# Fitting a minibinder to a DUF4142 protein

How can a small protein grip a helical surface where greasy side chains lie among polar and charged ones? Burying hydrocarbon is generally favorable, but a polar group cut off from water needs a new partner. That is the problem posed by this target, a DUF4142 domain-containing protein from an unclassified Mesorhizobium. Every structure and binding outcome here is computed, not measured.

Target sequence: MLRNSVFAIVTAGLMAAGGASASEFGNIFGSSEARQASSVASAAALEGIARLIRGIQVRELRAGDGAEDFSAAANAFADAADKMDKLLEGEFPDTPLSDEQVARVKSQLVPGTESYSLVENSKSMKDLYRGFSMKTRQLAGQMDGLSKQTNAFSIIAPMLVDYFRLANAVVIAQPA

Starting binder, 64 residues with two helices: MNKKKFKIFKKLTNKYLELYVKINSPEYSEEEKEEIKKEYFKIFDKLLDVYYSEEEEEEEEEEE

Co-folded model of the target and the binder:
């Protein structure tokens, strides 16, 4: 008997992220279409995380190598990054970050990592979102190899933690 | 390998994502969101502890 926690998280995340993401990211986007596109991108990233976790669980339960879940995660992360990139190529508000916001964003990241370098030069919400899109696409690129690794969790866990640090930065940088 | 570590990591990740969604929900007041953010960052700290630390309790069945 398998735990349904990955499925429950995906279902709850899609419902709340759809409503919450549209509302919260809408503060920086001027059109309802851009706000909805941002929400869909967020939902795709959450789906990517859910499928990644499921793939690792399948391996831990010795129910398979997780390849189908990792492939689905790759597709979800790539889809999210494509959607984020389309928003960036459109009319994306270049809302500046204050010195205080930049300091708070940098406090969420580890010096010497690529995520820190991307954020170190971020002057605006657009720069931060670009960094988020880049990391999302990098996650997509790491998925297909996981089914062939004996230590898939050990390989992906630090990347997930780094990704969550970037998500933390977005939370802190958002206007009150 | 580290089945116990993964189990805890998965549980904390589930909680982390749940709180992330709540922070972005219009259902909560700013006061409620500030409390949720506190828990959100606390859960993230626990994720770091599980992943980076040599938490003997989480890996004791493999160590003596």
């Amino acid at each position: 008997m398998l735990r349904n926690s990955v499925f429950a998280i995906v279902t709850a995340g899609l419902m709340a992220a759809g409503g919450a993401s549209a509302s919260e990211f809408g503060n920086i986007f001027g059109s309802s279409e851009a706000r909805q596109a941002s929400s869909v991108a967020s939902a795709a990233a959450l789906e990517g995380i859910a499928r990644l976790i499921r793939g690792i669980q399948v391996r831990e339960l010795r129910a398979g190598d997780g390849a189908e879940d990792f492939s689905a995660a790759a597709n979800a992360f790539a889809d999210a990054a494509d959607k984020m990139d389309k928003l960036l190529e459109g009319e994306f508000p270049d809302t500046p970050l204050s010195d205080e916001q930049v300091a708070r964003v940098k406090s969420q990241l580890v010096p010497g990592t690529e995520s820190y370098s991307l954020v170190e030069n971020s002057k605006s919400m657009k720069d931060l979102y670009r960094g988020f899109s880049m990391k999302t696409r990098q996650l997509a690129g790491q998925m297909d190899g996981l089914s062939k690794q004996t230590n898939a969790f050990s390989i992906i866990a630090p990347m997930l933690v780094d990704y969550f640090r970037l998500a933390n930065a977005v939370v802190i940088a958002q206007p009150a | 390998m580290n089945k116990k570590k993964f189990k805890i990591f998965k549980k904390l990740t589930n909680k982390y994502l749940e709180l992330y969604v709540k922070i972005n929900s219009p259902e909560y007041s700013e006061e409620e969101k500030e409390e949720i953010k506190k828990e959100y960052f606390k859960i993230f700290d626990k994720l770091l502890d599980v992943y980076y630390s040599e938490e003997e309790e989480e890996e004791e069945e493999e160590e003596e």

Each variant is built on, and compared with, the current lead, initially the starting binder. Replacements always refer to the binder.

## Both helices and their connecting loop

What does F9L+P26I+F44L do? Binder Phe9 rests on target Phe153 and Val161, loop residue Pro26 grazes target Ala20, and Phe44 in the second helix lies against target Phe164 and Arg165. Predicted affinity is lower, so the lead stays. The model finds no reliable placement. Losing two aromatic rings could be responsible, but the replacements cannot be judged separately.

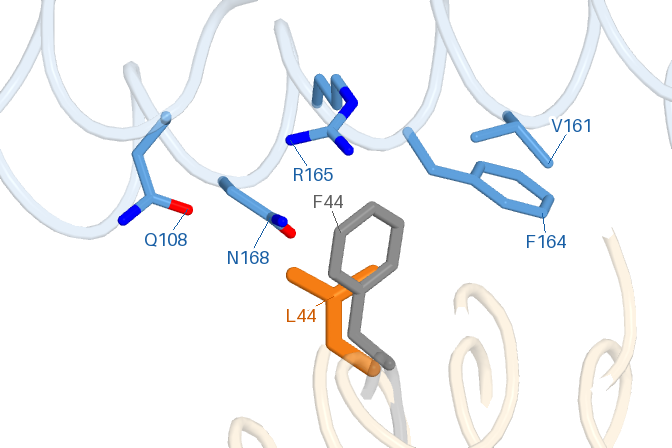
F44L overlaid on the earlier pose near target Phe164 and Arg165, with the old side chain gray, the new one orange and target residues blue. The close-ups each come from a single predicted structure, whose polar contacts are dashed; some don't hold up in repeat predictions, and the text doesn't count them.

## Along the first helix

How does Y20F fare, given that binder Tyr20 touches target Val171? It is predicted to boost binding greatly and becomes the current lead. Phe20 keeps Val171 and adds target Ala167. Only a hydroxyl has gone, which suggests that this nonpolar patch prefers a ring with no polar group to bury.

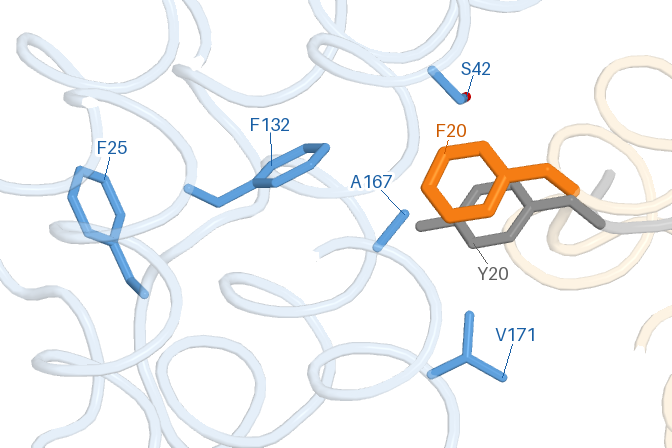
Y20F with target Ser42, Phe132, Ala167 and Val171.

Does K4R matter, when binder Lys4 has no lasting contact with the target? It is predicted to be tolerated without gain, and the lead stands. Arginine keeps the positive charge and likewise finds no steady partner.

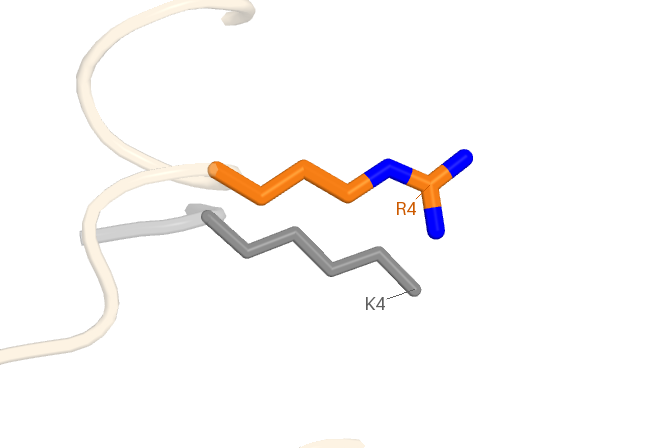
K4R, with no target residue close enough to draw.

What follows from Y16T? Binder Tyr16 lies against target Phe164 and hydrogen-bonds to both that residue's backbone and target Asn168. The variant is far less likely to bind, by the model, and is dropped. No dependable pose emerges. Threonine also carries a hydroxyl, but is probably too short to reach those partners or cover Phe164.

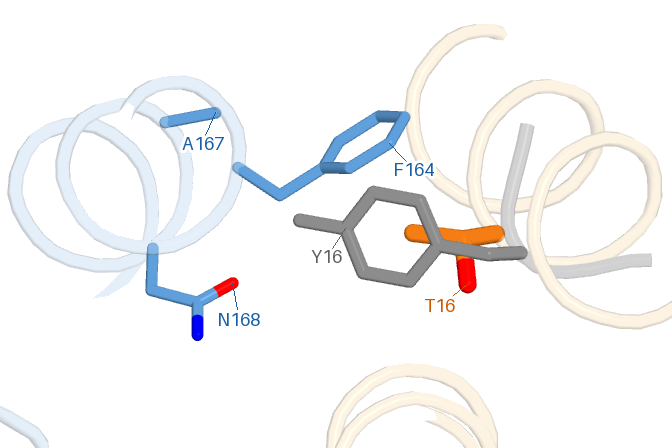
Y16T with target Phe164, Ala167 and Asn168.

## The helical faces toward target Leu46 and Asn168

How does N14I+L17A+Y40F compare? Binder Asn14 has no steady partner, Leu17 touches target Leu46 and Ile49, and Tyr40 lies against target Val171 and Asn168, hydrogen-bonding to the latter. Predicted affinity is much higher, and this becomes the current lead, retaining Phe20.

The binder shifts. Its Ile14 meets target Ala50, Ala17 keeps Leu46, and Phe40 keeps its packing without the hydrogen bond. Binder Tyr16, Glu18 and Phe20 also pick up target Ala167, Leu46 and Phe132, respectively. A smaller residue 17 may let the helix settle while Ile14 adds greasy surface, though the credit belongs to the set.

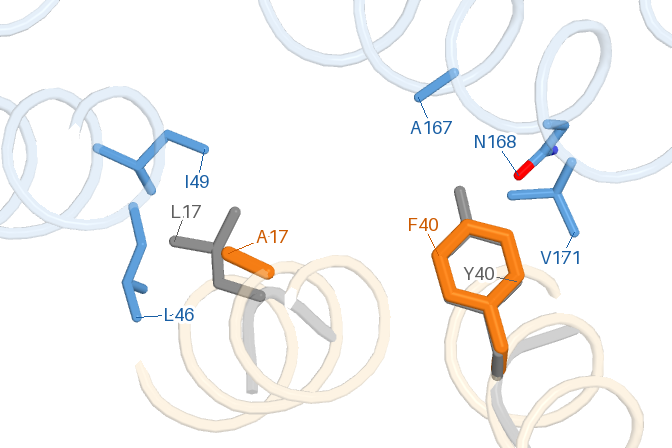
Y40F and L17A, with the old binder overlaid on the new pose, near target Leu46, Ile49, Asn168 and Val171.

## Around the loop, and across from target Phe164

What comes of E27D+Y28F+E34K? Binder Glu27 and Tyr28 in the loop and Glu34 in the second helix all lack stable target contacts. Predicted affinity hardly moves, so the lead is kept. The new residues make no steady contacts either, which probably explains why even a charge reversal passes unnoticed.

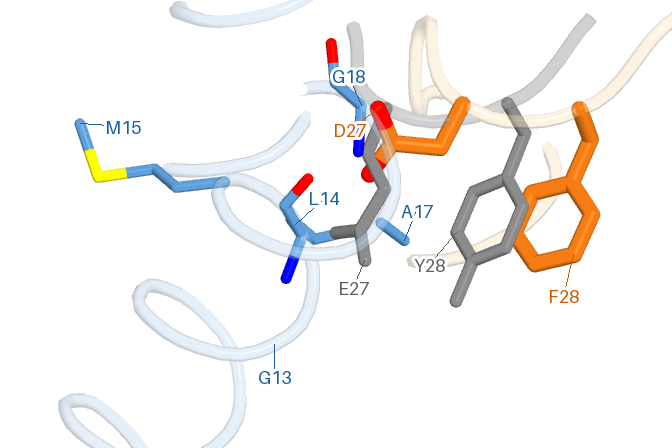
E27D and Y28F near target Leu14, Met15 and Ala17.

What is the effect of Y16R? In the current lead, binder Tyr16 touches target Phe164 and Ala167 and hydrogen-bonds to the Phe164 backbone and Asn168. The replacement is predicted to be severely damaging and is discarded. Arg16 preserves those bonds and the Phe164 contact, but Ala167 slips from its reach, the pose moves, and binder Asn24 loses its hydrogen bond to target Gln174. Together with the threonine result, this suggests that the rigid, uncharged ring matters as well as the bonding.

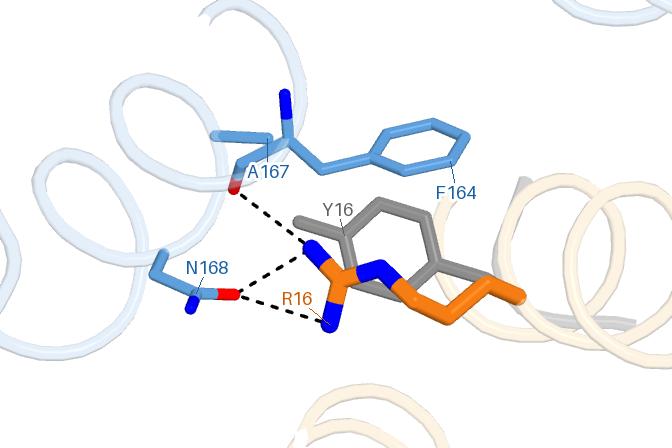
Y16R with target Phe164, Ala167 and Asn168.

And K33I, where the second helix's Lys33 holds no steady contact? It is expected neither to help nor to hurt, leaving the lead in place. Ile33 only brushes target Arg35, a poor partner for a greasy side chain. The pose shifts and the bond from binder Asn24 to target Gln174 disappears, so that bond seems dispensable.

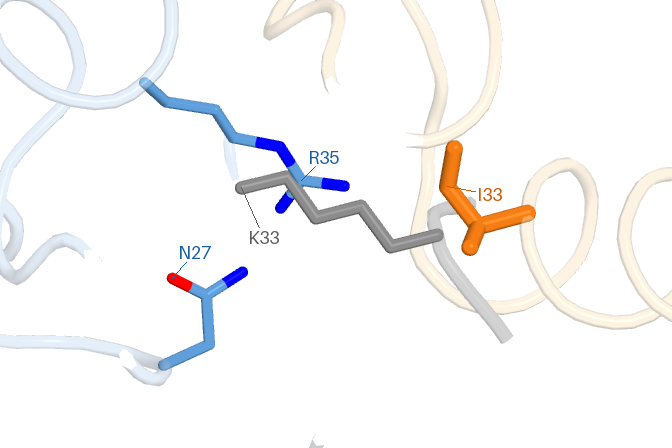
K33I near target Asn27 and Arg35.

## The helical faces and the acidic tail

Where does I14V+L47F+E62Q lead? Binder Ile14 touches target Ala50, Leu47 in the second helix touches target Phe164, and Glu62 in the tail has no regular partner. The combination is predicted to diminish binding sharply and is not kept. Val14 loses Ala50, while Phe47 adds target Val161 in a shifted pose. Either the shortened side chain or crowding by the new ring could be at fault.

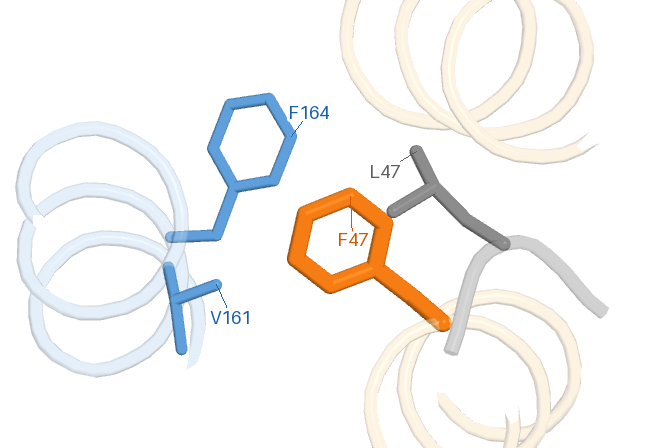
L47F with target Val161 and Phe164.

What about F9Y+F20A+E62K? Binder Phe9 leans on target Phe153, Phe20 nestles among target Ser42, Phe132, Ala167 and Val171, and Glu62 is unengaged. Predicted affinity is far lower, and the lead remains. The model cannot place this variant with confidence. Alanine would leave the space around residue 20 unfilled, though the hydroxyl added at position 9 may also contribute.

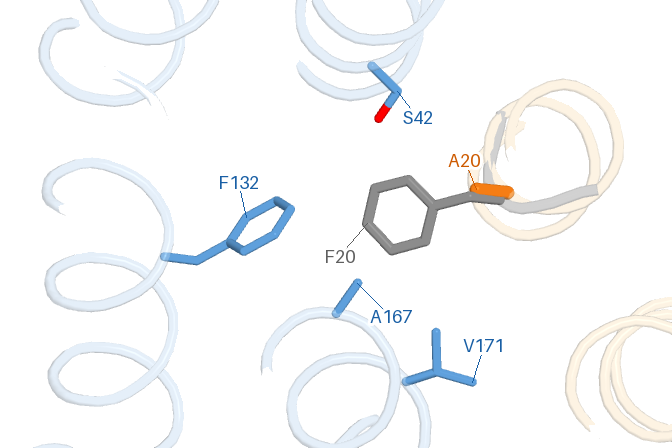
F20A overlaid on the earlier pose with target Ser42, Phe132, Ala167 and Val171.

How does Y16T+Y28F+E60D turn out? Binder Tyr16 packs and hydrogen-bonds around target Phe164, Ala167 and Asn168, whereas binder Tyr28 and Glu60 have no lasting contacts. It is expected to hurt badly and is set aside. No trustworthy pose appears. Y16T did the same alone in an earlier lead, making it the likeliest cause.

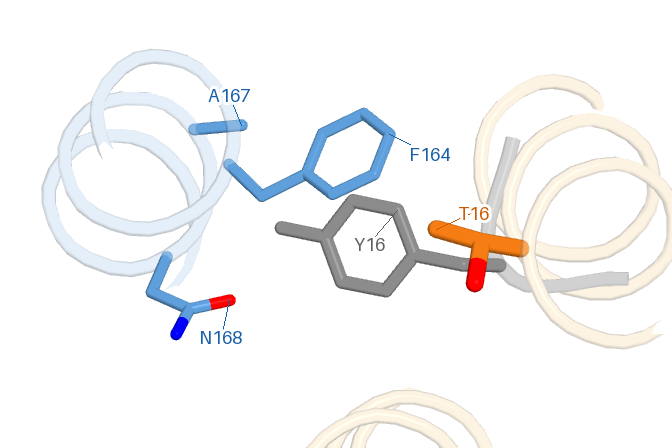
Y16T overlaid on the earlier pose with target Phe164, Ala167 and Asn168.

## The first helix and the loop beyond it

What happens with E18K, where binder Glu18 touches target Leu46? The charge reversal is predicted to be tolerated but no better, so the lead holds. Lys18 still touches Leu46, although binder Tyr16 loses target Ala167. The contact at 18 probably relies on the hydrocarbon stem that both side chains share.

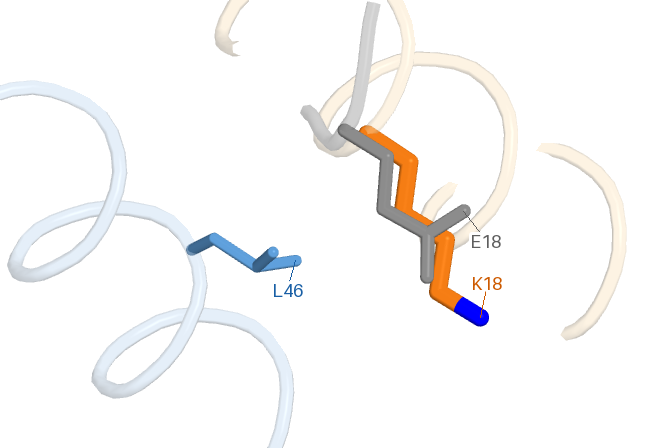
E18K with target Leu46.

Does E27D alone make a difference, given that binder Glu27 has no steady partner? Predicted affinity is essentially unchanged, as is the lead. The shorter acid also stays clear of the target, and the bond between binder Asn24 and target Gln174 again lapses without evident cost.

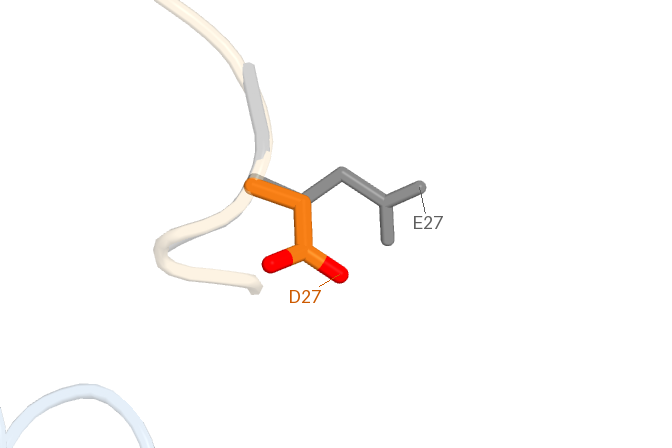
E27D, with no target residue near enough to show.

What does T13A bring? Binder Thr13 sits against target Ile53 and Phe164. The variant is about as likely to bind, by the model, and is not adopted. Ala13 keeps only Phe164, while binder Tyr16 gains a hydrogen bond to the backbone of target Asn168. Small gains and losses may cancel.

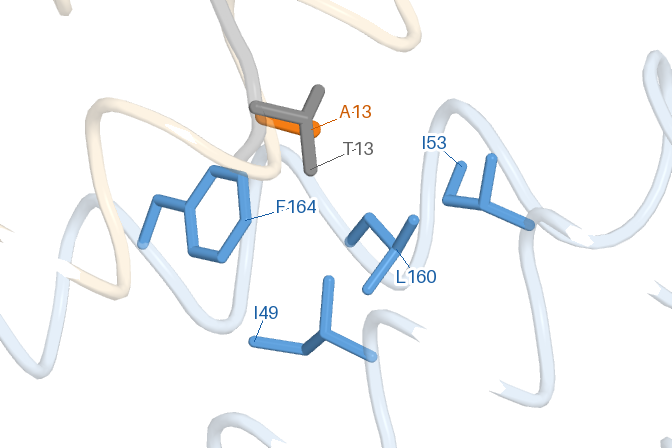
T13A with target Ile49, Ile53, Leu160 and Phe164.

How does F9M perform, replacing the binder ring that rests on target Phe153? It is predicted to diminish binding greatly, and the lead keeps Phe9. Met9 still touches Phe153 in a shifted pose, so the contacts alone do not explain the drop. A flexible chain may brace against that ring less well than phenylalanine does.

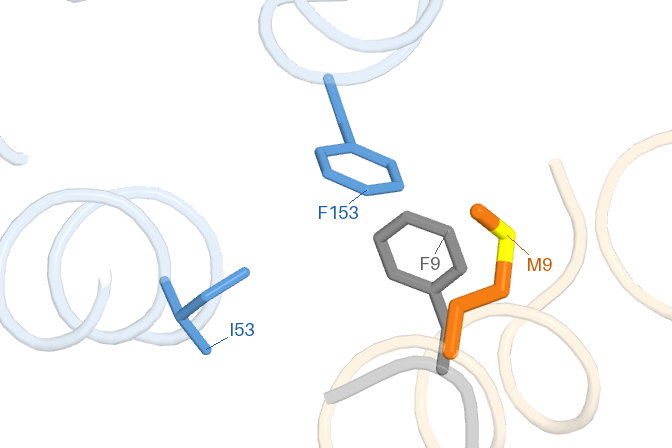
F9M with target Ile53 and Phe153.

What results from E27G, which removes the unpartnered side chain of binder Glu27? The change is predicted to be neutral and is not carried forward. Gly27 makes no steady contact, and neighboring Pro26 loses target Gln36, suggesting that this loop contact adds little.

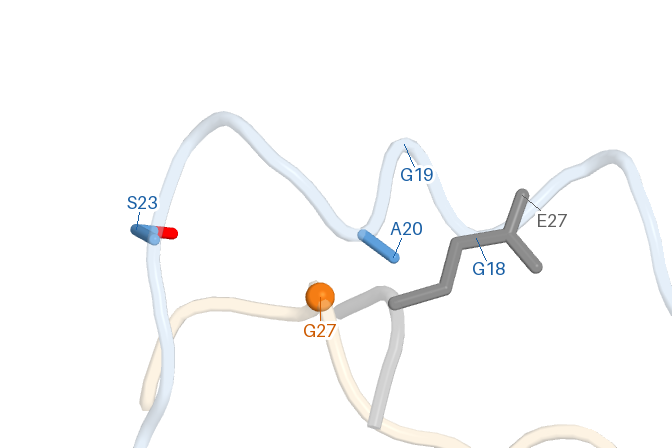
E27G near target Gly18, Gly19, Ala20 and Ser23.

What if E27Y puts a ring in place of that same unengaged glutamate? Predicted affinity stays about level, and the lead is retained. The pose shifts and Tyr27 hydrogen-bonds to target Gln36. At the rim, such a bond may merely replace one with water.

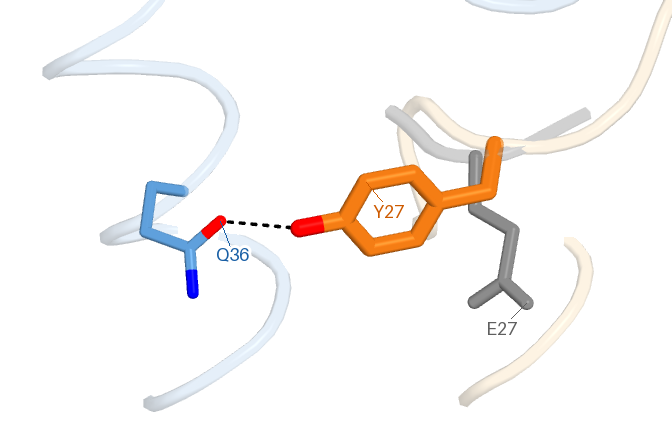
E27Y with target Gln36.

## The whole interface

The best design carries N14I+L17A+Y20F+Y40F. It has a confidently modelled interface and far higher predicted affinity than the starting binder.

Its sequence: MNKKKFKIFKKLTIKYAELFVKINSPEYSEEEKEEIKKEFFKIFDKLLDVYYSEEEEEEEEEEE

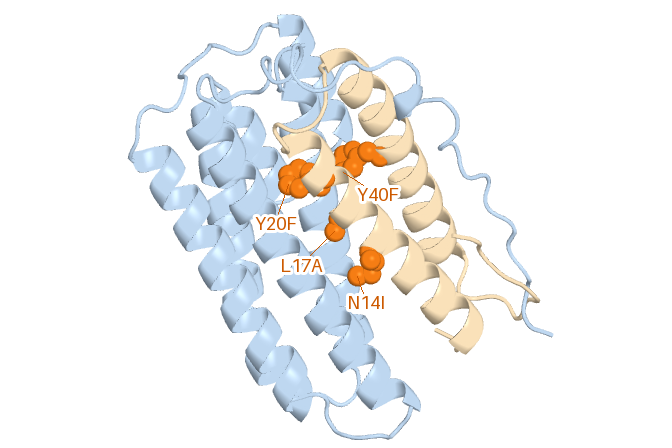
The final complex, with the target pale blue, the binder pale orange and side chains that differ from the start as orange spheres.

The predictions favor an aromatic face on the binder's first helix: Phe9 against target Phe153, Tyr16 covering target Phe164 while hydrogen-bonding to its backbone and to Asn168, and hydroxyl-free Phe20 among target Phe132, Ala167 and Val171. They also favor, as a set, greasy Ile14 at target Ala50, small Ala17 at target Leu46, and Phe40 at target Asn168 and Val171. Binder Phe6, Phe41 and Phe44 add further packing, though none is tested alone.

Binder positions 4, 13, 18, 27 and 33 accept the replacements tried, and new contacts at the rim bring no clear predicted gain. The changes to avoid, by the model, are methionine at 9, threonine or arginine at 16, and tyrosine at 20. Other changes at 9, smaller residues at 14, 20 or 44, and a ring at 47 also merit caution, though they appear only in combinations.